Side-chain changes in a minibinder for a Planctomycetia acyl-CoA thioesterase

The starting design was a 74-residue minibinder, modelled with its third strand lying along a strand of the target, an acyl-CoA thioesterase from Planctomycetia.

Target sequence: MDDQPHVVRFRVQYCDTDQMKTYYNARVLEWFEFGRTEFLRALGKPYRLWEAEGVMLPIHEAHIQFDGPAQYDDLLRMTTVLSRPSRARFRFDNRIVHDATDEPVCHGYTVHVVVDSRGRAIRPPTWMADLAVGERG

Starting design: SLSREDIVLQIVVYPEGEFWAGLLRALHKKTGKVLKSEITLIAKSDISVEQLEEKIVKPHEKEGEEFVEELVNQ

In silico complex, binder last:
Amino acid sequence: MDDQPHVVRFRVQYCDTDQMKTYYNARVLEWFEFGRTEFLRALGKPYRLWEAEGVMLPIHEAHIQFDGPAQYDDLLRMTTVLSRPSRARFRFDNRIVHDATDEPVCHGYTVHVVVDSRGRAIRPPTWMADLAVGERG
Amino acid sequence: SLSREDIVLQIVVYPEGEFWAGLLRALHKKTGKVLKSEITLIAKSDISVEQLEEKIVKPHEKEGEEFVEELVNQ
């Protein structure tokens, strides 16, 4: 796992970060999803591969702390770290800052359980299980 | 400087799509300005309504005390 932390940059779109920032959890979750998706792509494991194996990675839990404002067209930098809290769970920790100043925007994490197409928790395939720190027990 | 008496903690639990959401905010009592905030989301499939107190409210009460300590010690 030589690609951690993974870094992406993106511009704030038409999202309104000056309204109730705590209320725009869907926007921040979309940013977290972008980071997670690009991280897995960089590892050669894009979500298309997971879907082709009949595997999905739904959010079981998410936490978002809002640190500061961001406005349309601000350039943000997100770092993403993958870890394994258990054999069945993948955790992505994200930190978003203004690219030019490093001023914090938000941070948090998502926890995922690997499921099949019916939503039932399953054992991750070996290639998924090796993504973060390798399996130990 | 900011004192404990200047801060109001607000905890709200509400349904949000496929999640139960918990919002924790620390507000300046006189101005209403949001000083710190956090959202927790837990999938409805993983938590029952009876578990909301233990899984969301109590942890946010504990975190709220930490918010107050940080704000007072700035």

Binder residues Ser37, Ile39, Leu41 and Ala43 formed backbone hydrogen bonds with the target's Phe66, Ile64, Ala62 and His60, respectively. Ile39 also packed against Phe66, Leu41 against Ala62 and the helical Leu29, and Ala43 against His60. Outside that strand, the binder's Phe19 rested on target Ile59, and its loop residue Asp46 both packed against and hydrogen-bonded to target His60.

All structures here were computed, and every verdict reflects a prediction about the interface rather than a measured affinity. Each variant was made from, and compared with, the best design up to that point, called the template. Changes always refer to binder residues.

1. The first variant combined Arg25→Tyr, Leu41→Ser and Ala43→His. Arg25, in the second strand, had no stable target contact, while Leu41 and Ala43 paired with target Ala62 and His60. The set was predicted to be severely damaging, and no reliable binding arrangement emerged. Losing the leucine's hydrophobic contact with target Leu29 and Ala62 may have contributed, but the changes could not be separated.

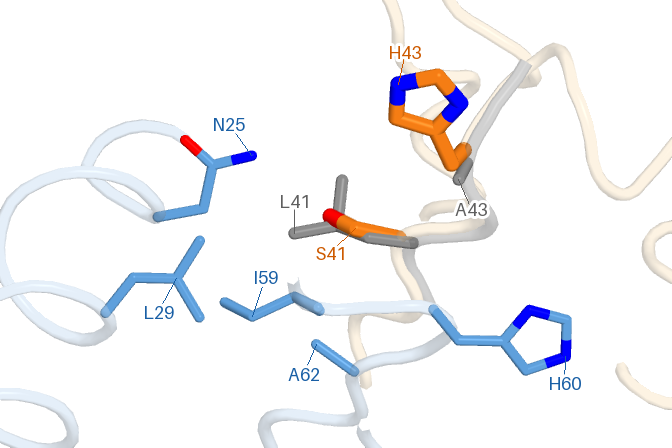
Leu41→Ser and Ala43→His, overlaid on the template's pose near target Leu29, His60 and Ala62, with old side chains gray, new ones orange and target residues blue. The close-ups each come from a single predicted structure, whose polar contacts are dashed; a bond that most other predictions lack is treated as absent in the text.

2. Val12→Thr altered a first-strand position that had no lasting contact with the target. It was predicted to be harmless but brought no gain, so the template stayed. The threonine also made no stable contact, and its similar branched shape probably suited the strand about as well.

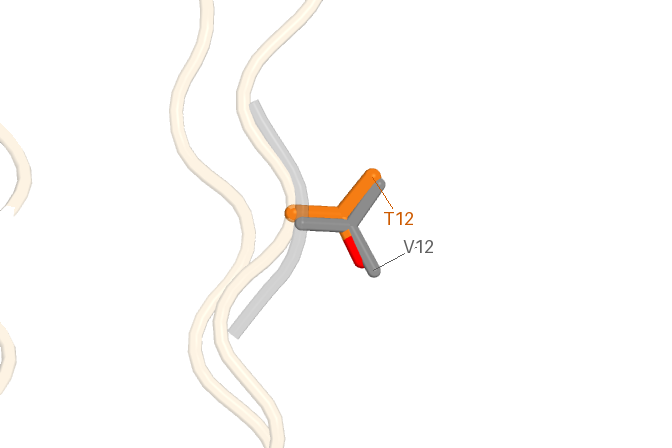
Val12→Thr, with no target residue near enough to be drawn.

3. Glu16→Leu, Phe19→Ala and Asp46→Glu were made together. First-strand Glu16 lay clear of the target, Phe19 covered target Ile59, and Asp46 engaged target His60. The combination was expected to hurt greatly, and the binder could not be placed with confidence. Removing an aromatic ring and lengthening a hydrogen-bonding side chain could each have loosened this end of the interface.

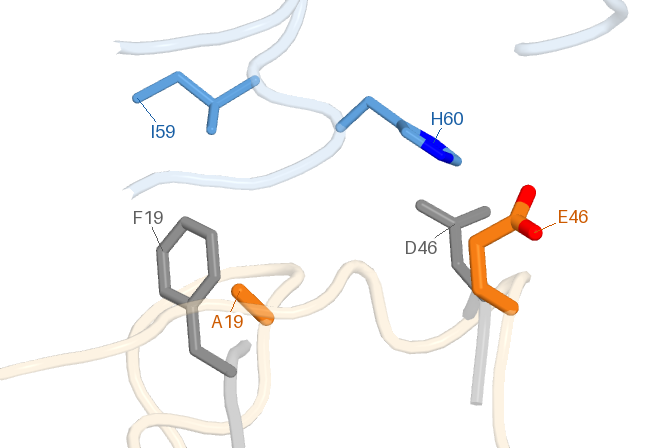
Phe19→Ala and Asp46→Glu beside target Ile59 and His60.

4. Gln10→Val, at a first-strand position without stable target contact, was paired with Glu38→Ser in the third strand, where the glutamate only grazed target His63, Ile64 and Gln65. The pair was predicted to be advantageous and became the template. Ser38 packed against target Gln65, binder Ile39 gained packing on target Ile64, and Glu63, in the binder's helix, gained a hydrogen bond to target His63. A smaller residue at 38 may have allowed a closer approach, although Val10, still without contacts, could have helped by favoring a strand conformation.

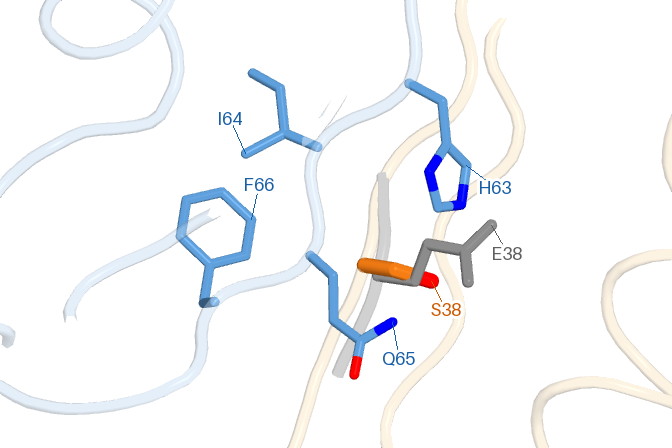
Glu38→Ser beside target His63, Ile64, Gln65 and Phe66.

5. Leu41→Lys, Ile42→Lys and Ala43→Leu changed consecutive residues of the pairing strand. Leu41 and Ala43 had packed on target Ala62 and His60, while Ile42 brushed target His60 and Glu61. The result was predicted to be very harmful, with no dependable model of the complex. A charge at the hydrophobic site of Leu41 was a plausible cause, though it was not tested alone.

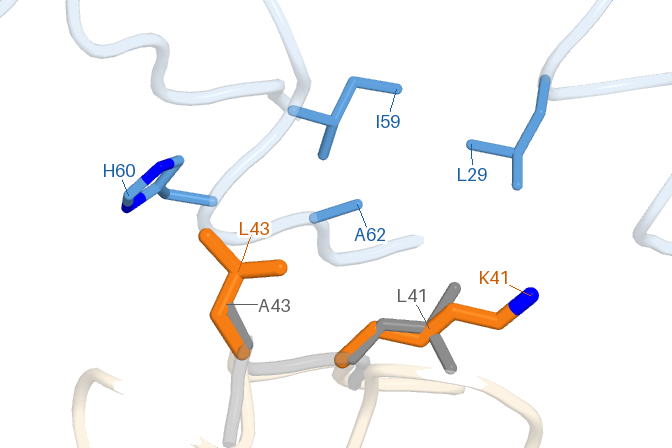
Leu41→Lys and Ala43→Leu, overlaid on the template's pose near target Leu29, Ile59, His60 and Ala62.

6. Ile42→Pro was accompanied by Glu63→Asp and Glu70→Asp in the helix. Ile42 lightly touched target His60 and Glu61, Glu63 hydrogen-bonded to target His63, and Glu70 skimmed target Gln65. These changes were expected to hurt badly, and left the binder's position uncertain. Proline lacks a backbone amide hydrogen and may have distorted the strand, while aspartate has less reach than glutamate and suits helices less well.

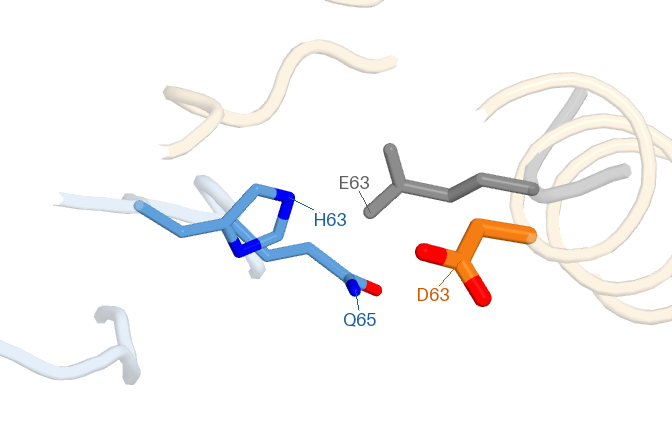
Glu63→Asp, overlaid on the template's pose near target His63 and Gln65.

7. Lys36→Tyr, Ser38→Ile and Ile39→Phe enlarged the start of the third strand. Lys36 had grazed target Gln65 and Asp67, Ser38 had packed on Gln65, and Ile39 had nestled against the target's Asn25, Ile64 and Phe66. The variant was predicted to be strongly damaging. Tyr36 packed against and hydrogen-bonded to target Gln65, and Ile38 lay on target His63. Phe39 kept its other contacts but lost target Phe66, and binder Phe67 lost its packing on target Gln65. The added bulk seemed to displace useful contacts.

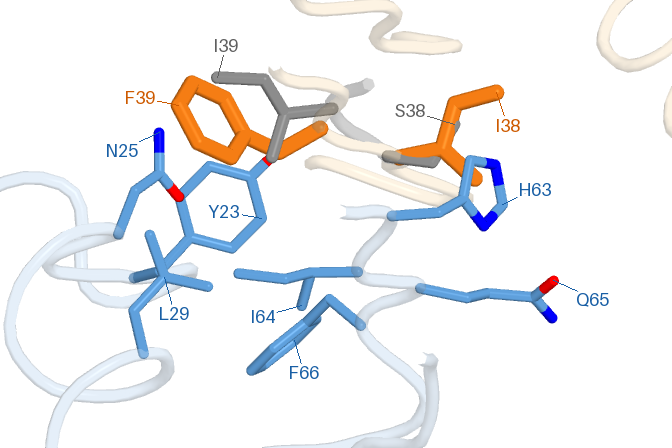
Ser38→Ile and Ile39→Phe among target Asn25, His63, Ile64, Gln65 and Phe66.

8. Gly32→Asn in a loop and Lys55→Tyr in the helix were combined with Leu41→Asn. Only Leu41 had a stable target contact, pairing with and packing on Ala62. A large harmful effect was predicted, and no trustworthy placement was found. A polar residue at 41 was again suspect, although the other changes might have disturbed the binder's fold.

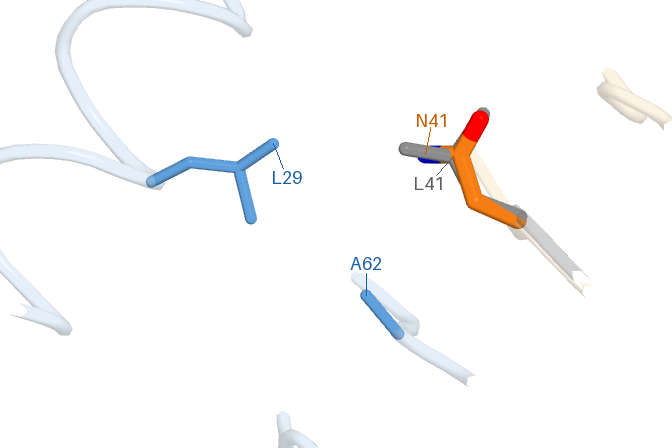
Leu41→Asn, overlaid on the template's pose near target Leu29 and Ala62.

9. Ile42→Leu, Ala43→Ile and Glu63→Lys replaced residues that respectively brushed target His60 and Glu61, paired with target His60, and hydrogen-bonded to target His63. Together they were expected to hurt. Leu42 packed on target Glu61 and Ile43 kept the alanine's contacts, but Lys63 bonded to target Gln65 instead of His63, and binder Ile39 lost its packing on target Ile64. The charge reversal at 63 may have outweighed any gain along the strand.

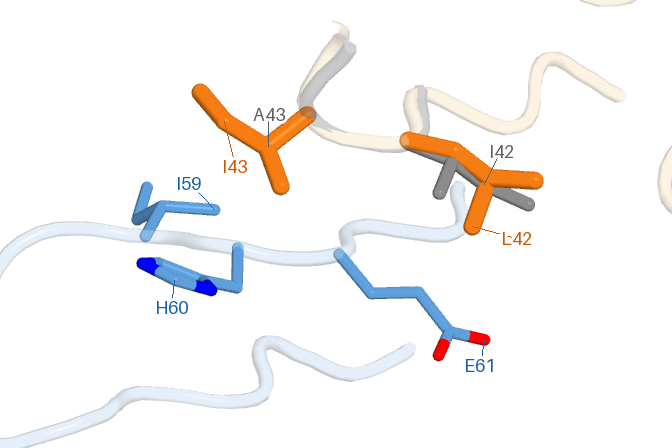
Ile42→Leu and Ala43→Ile beside target Ile59, His60 and Glu61.

10. Thr40→Leu and Glu63→Asn were tested together. Third-strand Thr40 had only slight contact with target Ala62 and His63, whereas Glu63 hydrogen-bonded to that histidine. The pair was predicted to be harmful. Leu40 packed against target Glu61 and His63, but the shorter, neutral Asn63 merely grazed His63. The extra packing apparently failed to replace the hydrogen bond, or was itself ill suited to this polar surface.

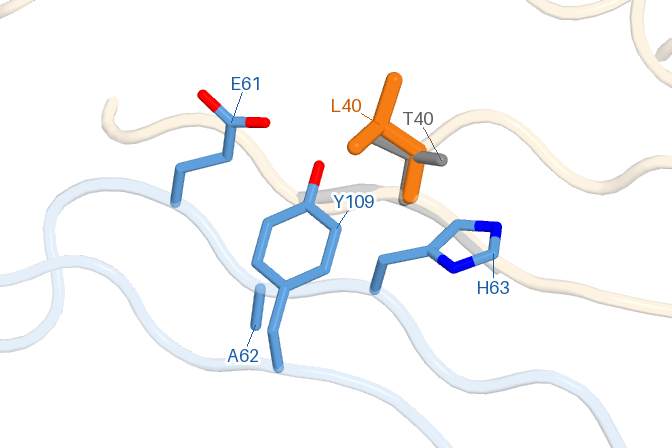
Thr40→Leu near target Glu61, Ala62, His63 and Tyr109.

11. Ser38→Gln and Leu41→Val altered the residues packing on target Gln65 and Ala62, respectively. The prediction was that they would be highly damaging, and the complex could not be modelled reliably. Since valine is also hydrophobic, position 41 may have needed leucine's length as well, though the larger residue at 38 offered another explanation.

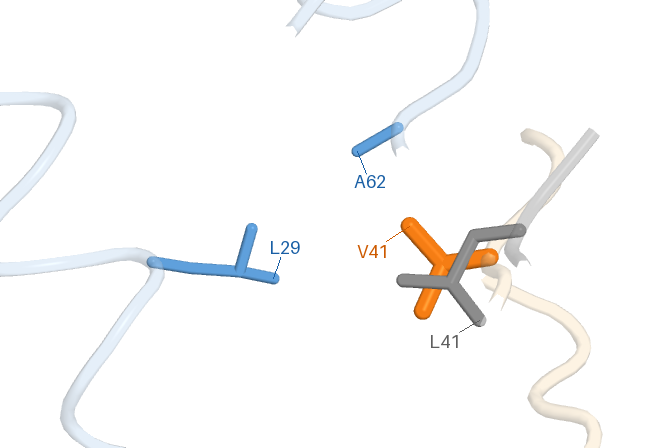
Leu41→Val near target Leu29 and Ala62.

12. Ala43→Leu was made alone, at the position that paired with and packed against target His60. It was predicted to be helpful and was carried forward. Leu43 kept both interactions, although binder Ile39 lost its packing on target Ile64. The larger side chain probably covered the histidine more fully. The outcome also suggested that the lysines, rather than this leucine, had caused the damage in variant 5.

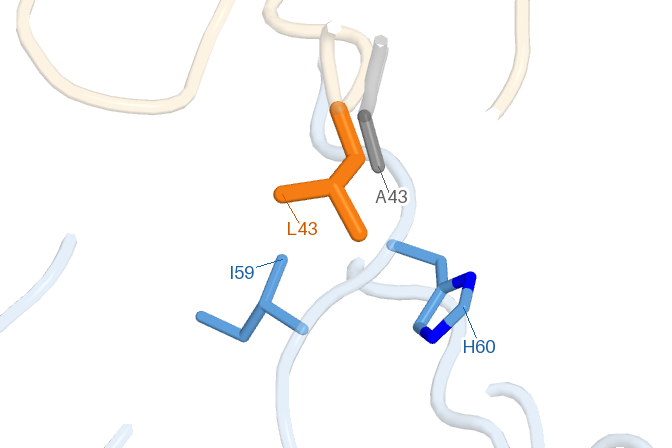
Ala43→Leu beside target Ile59 and His60.

13. Ser37→Arg, Ile42→Pro and Asp46→Glu were introduced together. Ser37 paired with target Phe66, Ile42 now packed on target Glu61, and Asp46 held target His60. The variant was expected to hurt severely and gave no credible binding arrangement. Proline in the pairing strand was again a likely cause, but the bulky arginine or the longer acid could have shared responsibility.

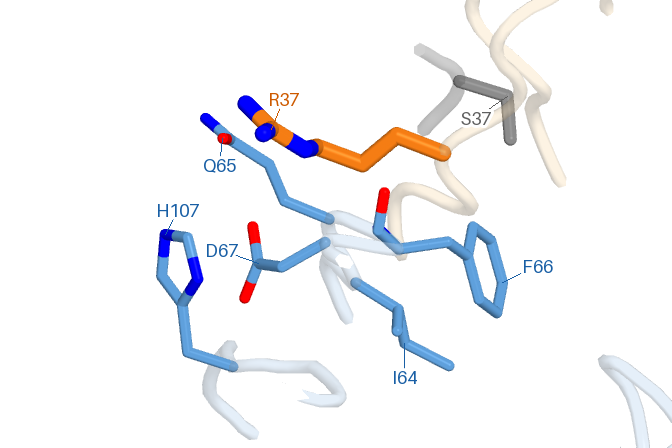
Ser37→Arg, overlaid on the template's pose near target Ile64, Gln65, Phe66 and Asp67.

14. The next variant carried Ser38→Asn, Asp46→Tyr and Glu63→Asp. Ser38 packed on target Gln65, Asp46 engaged target His60, and Glu63 by now hydrogen-bonded to both target His63 and Gln65. The net effect was predicted to be damaging. Asn38 packed on target His63 and Gln65 and bonded to the latter, while binder Ser37 gained a backbone bond to Gln65 and Ile39 regained target Ile64. Tyr46 still packed on target His60 but hydrogen-bonded to target Arg89 instead, and Asp63 scarcely reached target His63. The bonds lost at 46 and 63 may have mattered more than the new contacts.

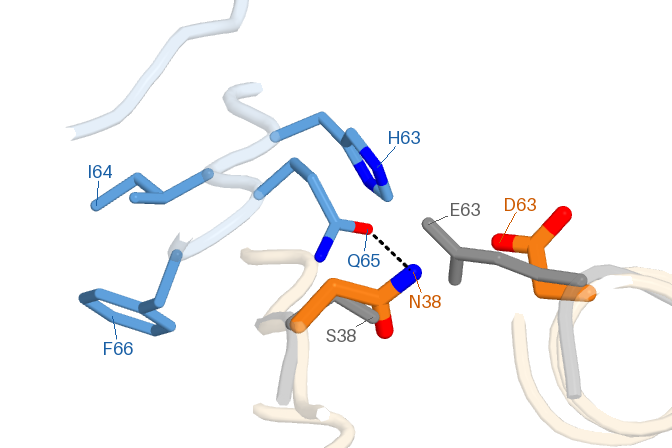
Ser38→Asn and Glu63→Asp beside target His63, Ile64, Gln65 and Phe66.

15. Leu27→Lys in the second strand, Lys33→Glu in a loop and Glu53→Pro in the helix all replaced residues without stable target contacts. The set was expected to help, and it became the template. None of the new residues made stable contact either, although binder Ile39 again packed on target Ile64. The contacts did not explain the gain well; an indirect effect on the binder's fold was possible.

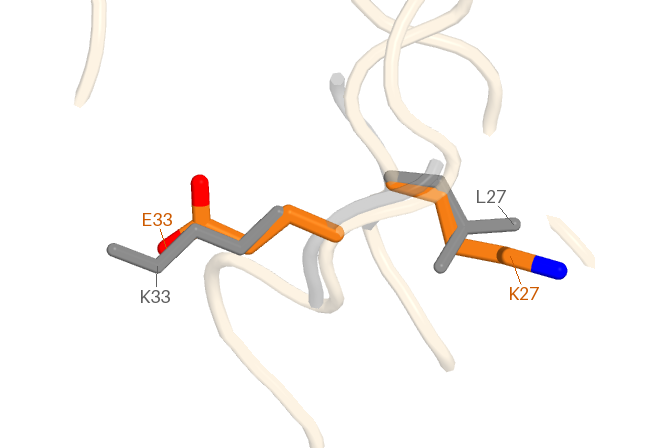
Leu27→Lys and Lys33→Glu, with no target residue near enough to be drawn.

16. Leu43→Ser replaced the residue that paired with and covered target His60. This single change was predicted to be harmful. The binder shifted, Ser43 made no stable contact, and both Ile42's packing on target Glu61 and Glu63's bond to target Gln65 disappeared. A nonpolar side chain at 43 therefore appeared to help anchor this end of the strand.

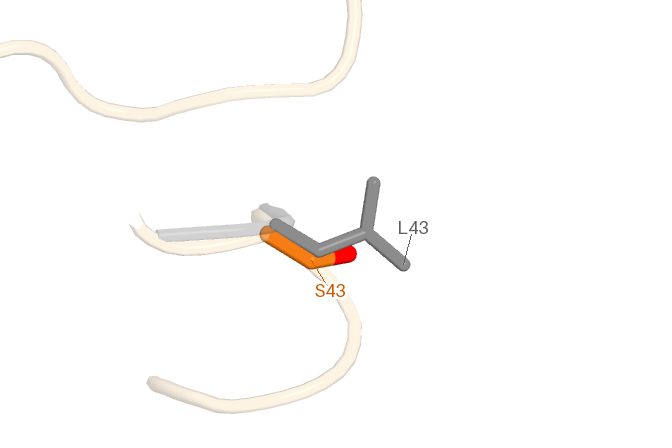
Leu43→Ser, with the template overlaid on the variant's pose and no target residue near enough to be drawn.

17. His60→Met changed the binder's own His60, a helix residue that only lightly touched target His63. It was expected to hurt. Met60 had no stable target contact, and binder Glu63 lost its hydrogen bond to target Gln65. The histidine may have helped to position that glutamate, a helical turn away.

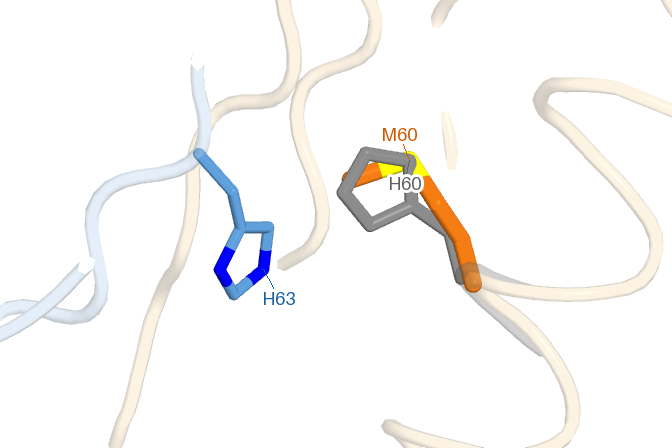
Binder His60→Met near target His63.

The best design overall was variant 15, which carried Gln10→Val, Leu27→Lys, Lys33→Glu, Glu38→Ser, Ala43→Leu and Glu53→Pro. Its interface was modelled with confidence and was predicted to be far better than that of the starting design.

Final design: SLSREDIVLVIVVYPEGEFWAGLLRAKHKKTGEVLKSSITLILKSDISVEQLPEKIVKPHEKEGEEFVEELVNQ

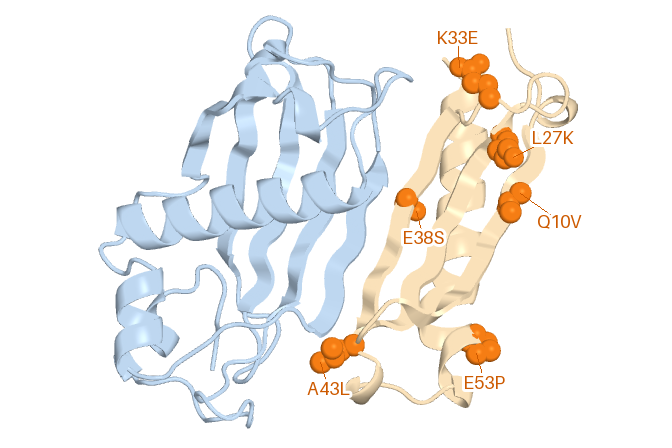
The whole final complex, with the target pale blue, the binder pale orange and the side chains that differ from the start as orange spheres.

For this target, the predictions favored a regular binder strand pairing through positions 37, 39, 41 and 43 with target Phe66, Ile64, Ala62 and His60. Its preferred side chains were aliphatic: Ile39 against target Ile64 and Phe66, Leu41 against Ala62, and Leu43 against His60. Between them, a small Ser38 fitted target Gln65, a polar Thr40 hydrogen-bonded to target His63, and Ile42 lay on target Glu61. Around the strand, the favored design kept aromatic Phe19 and Phe67 on target Ile59 and Gln65, a short acid at 46 for target His60, and a longer one at 63 for target His63 and Gln65, with the binder's His60 nearby.

Single changes argued most directly against serine at 43 and methionine at 60. Combined changes argued, less certainly, against replacing Leu41, Asp46 or Glu63, removing the ring of Phe19, placing proline at 42, or adding bulk at 36 to 39. Overall, the predictions favored preserving the strand pairing and the hydrogen bonds beside it over adding new contacts at their expense.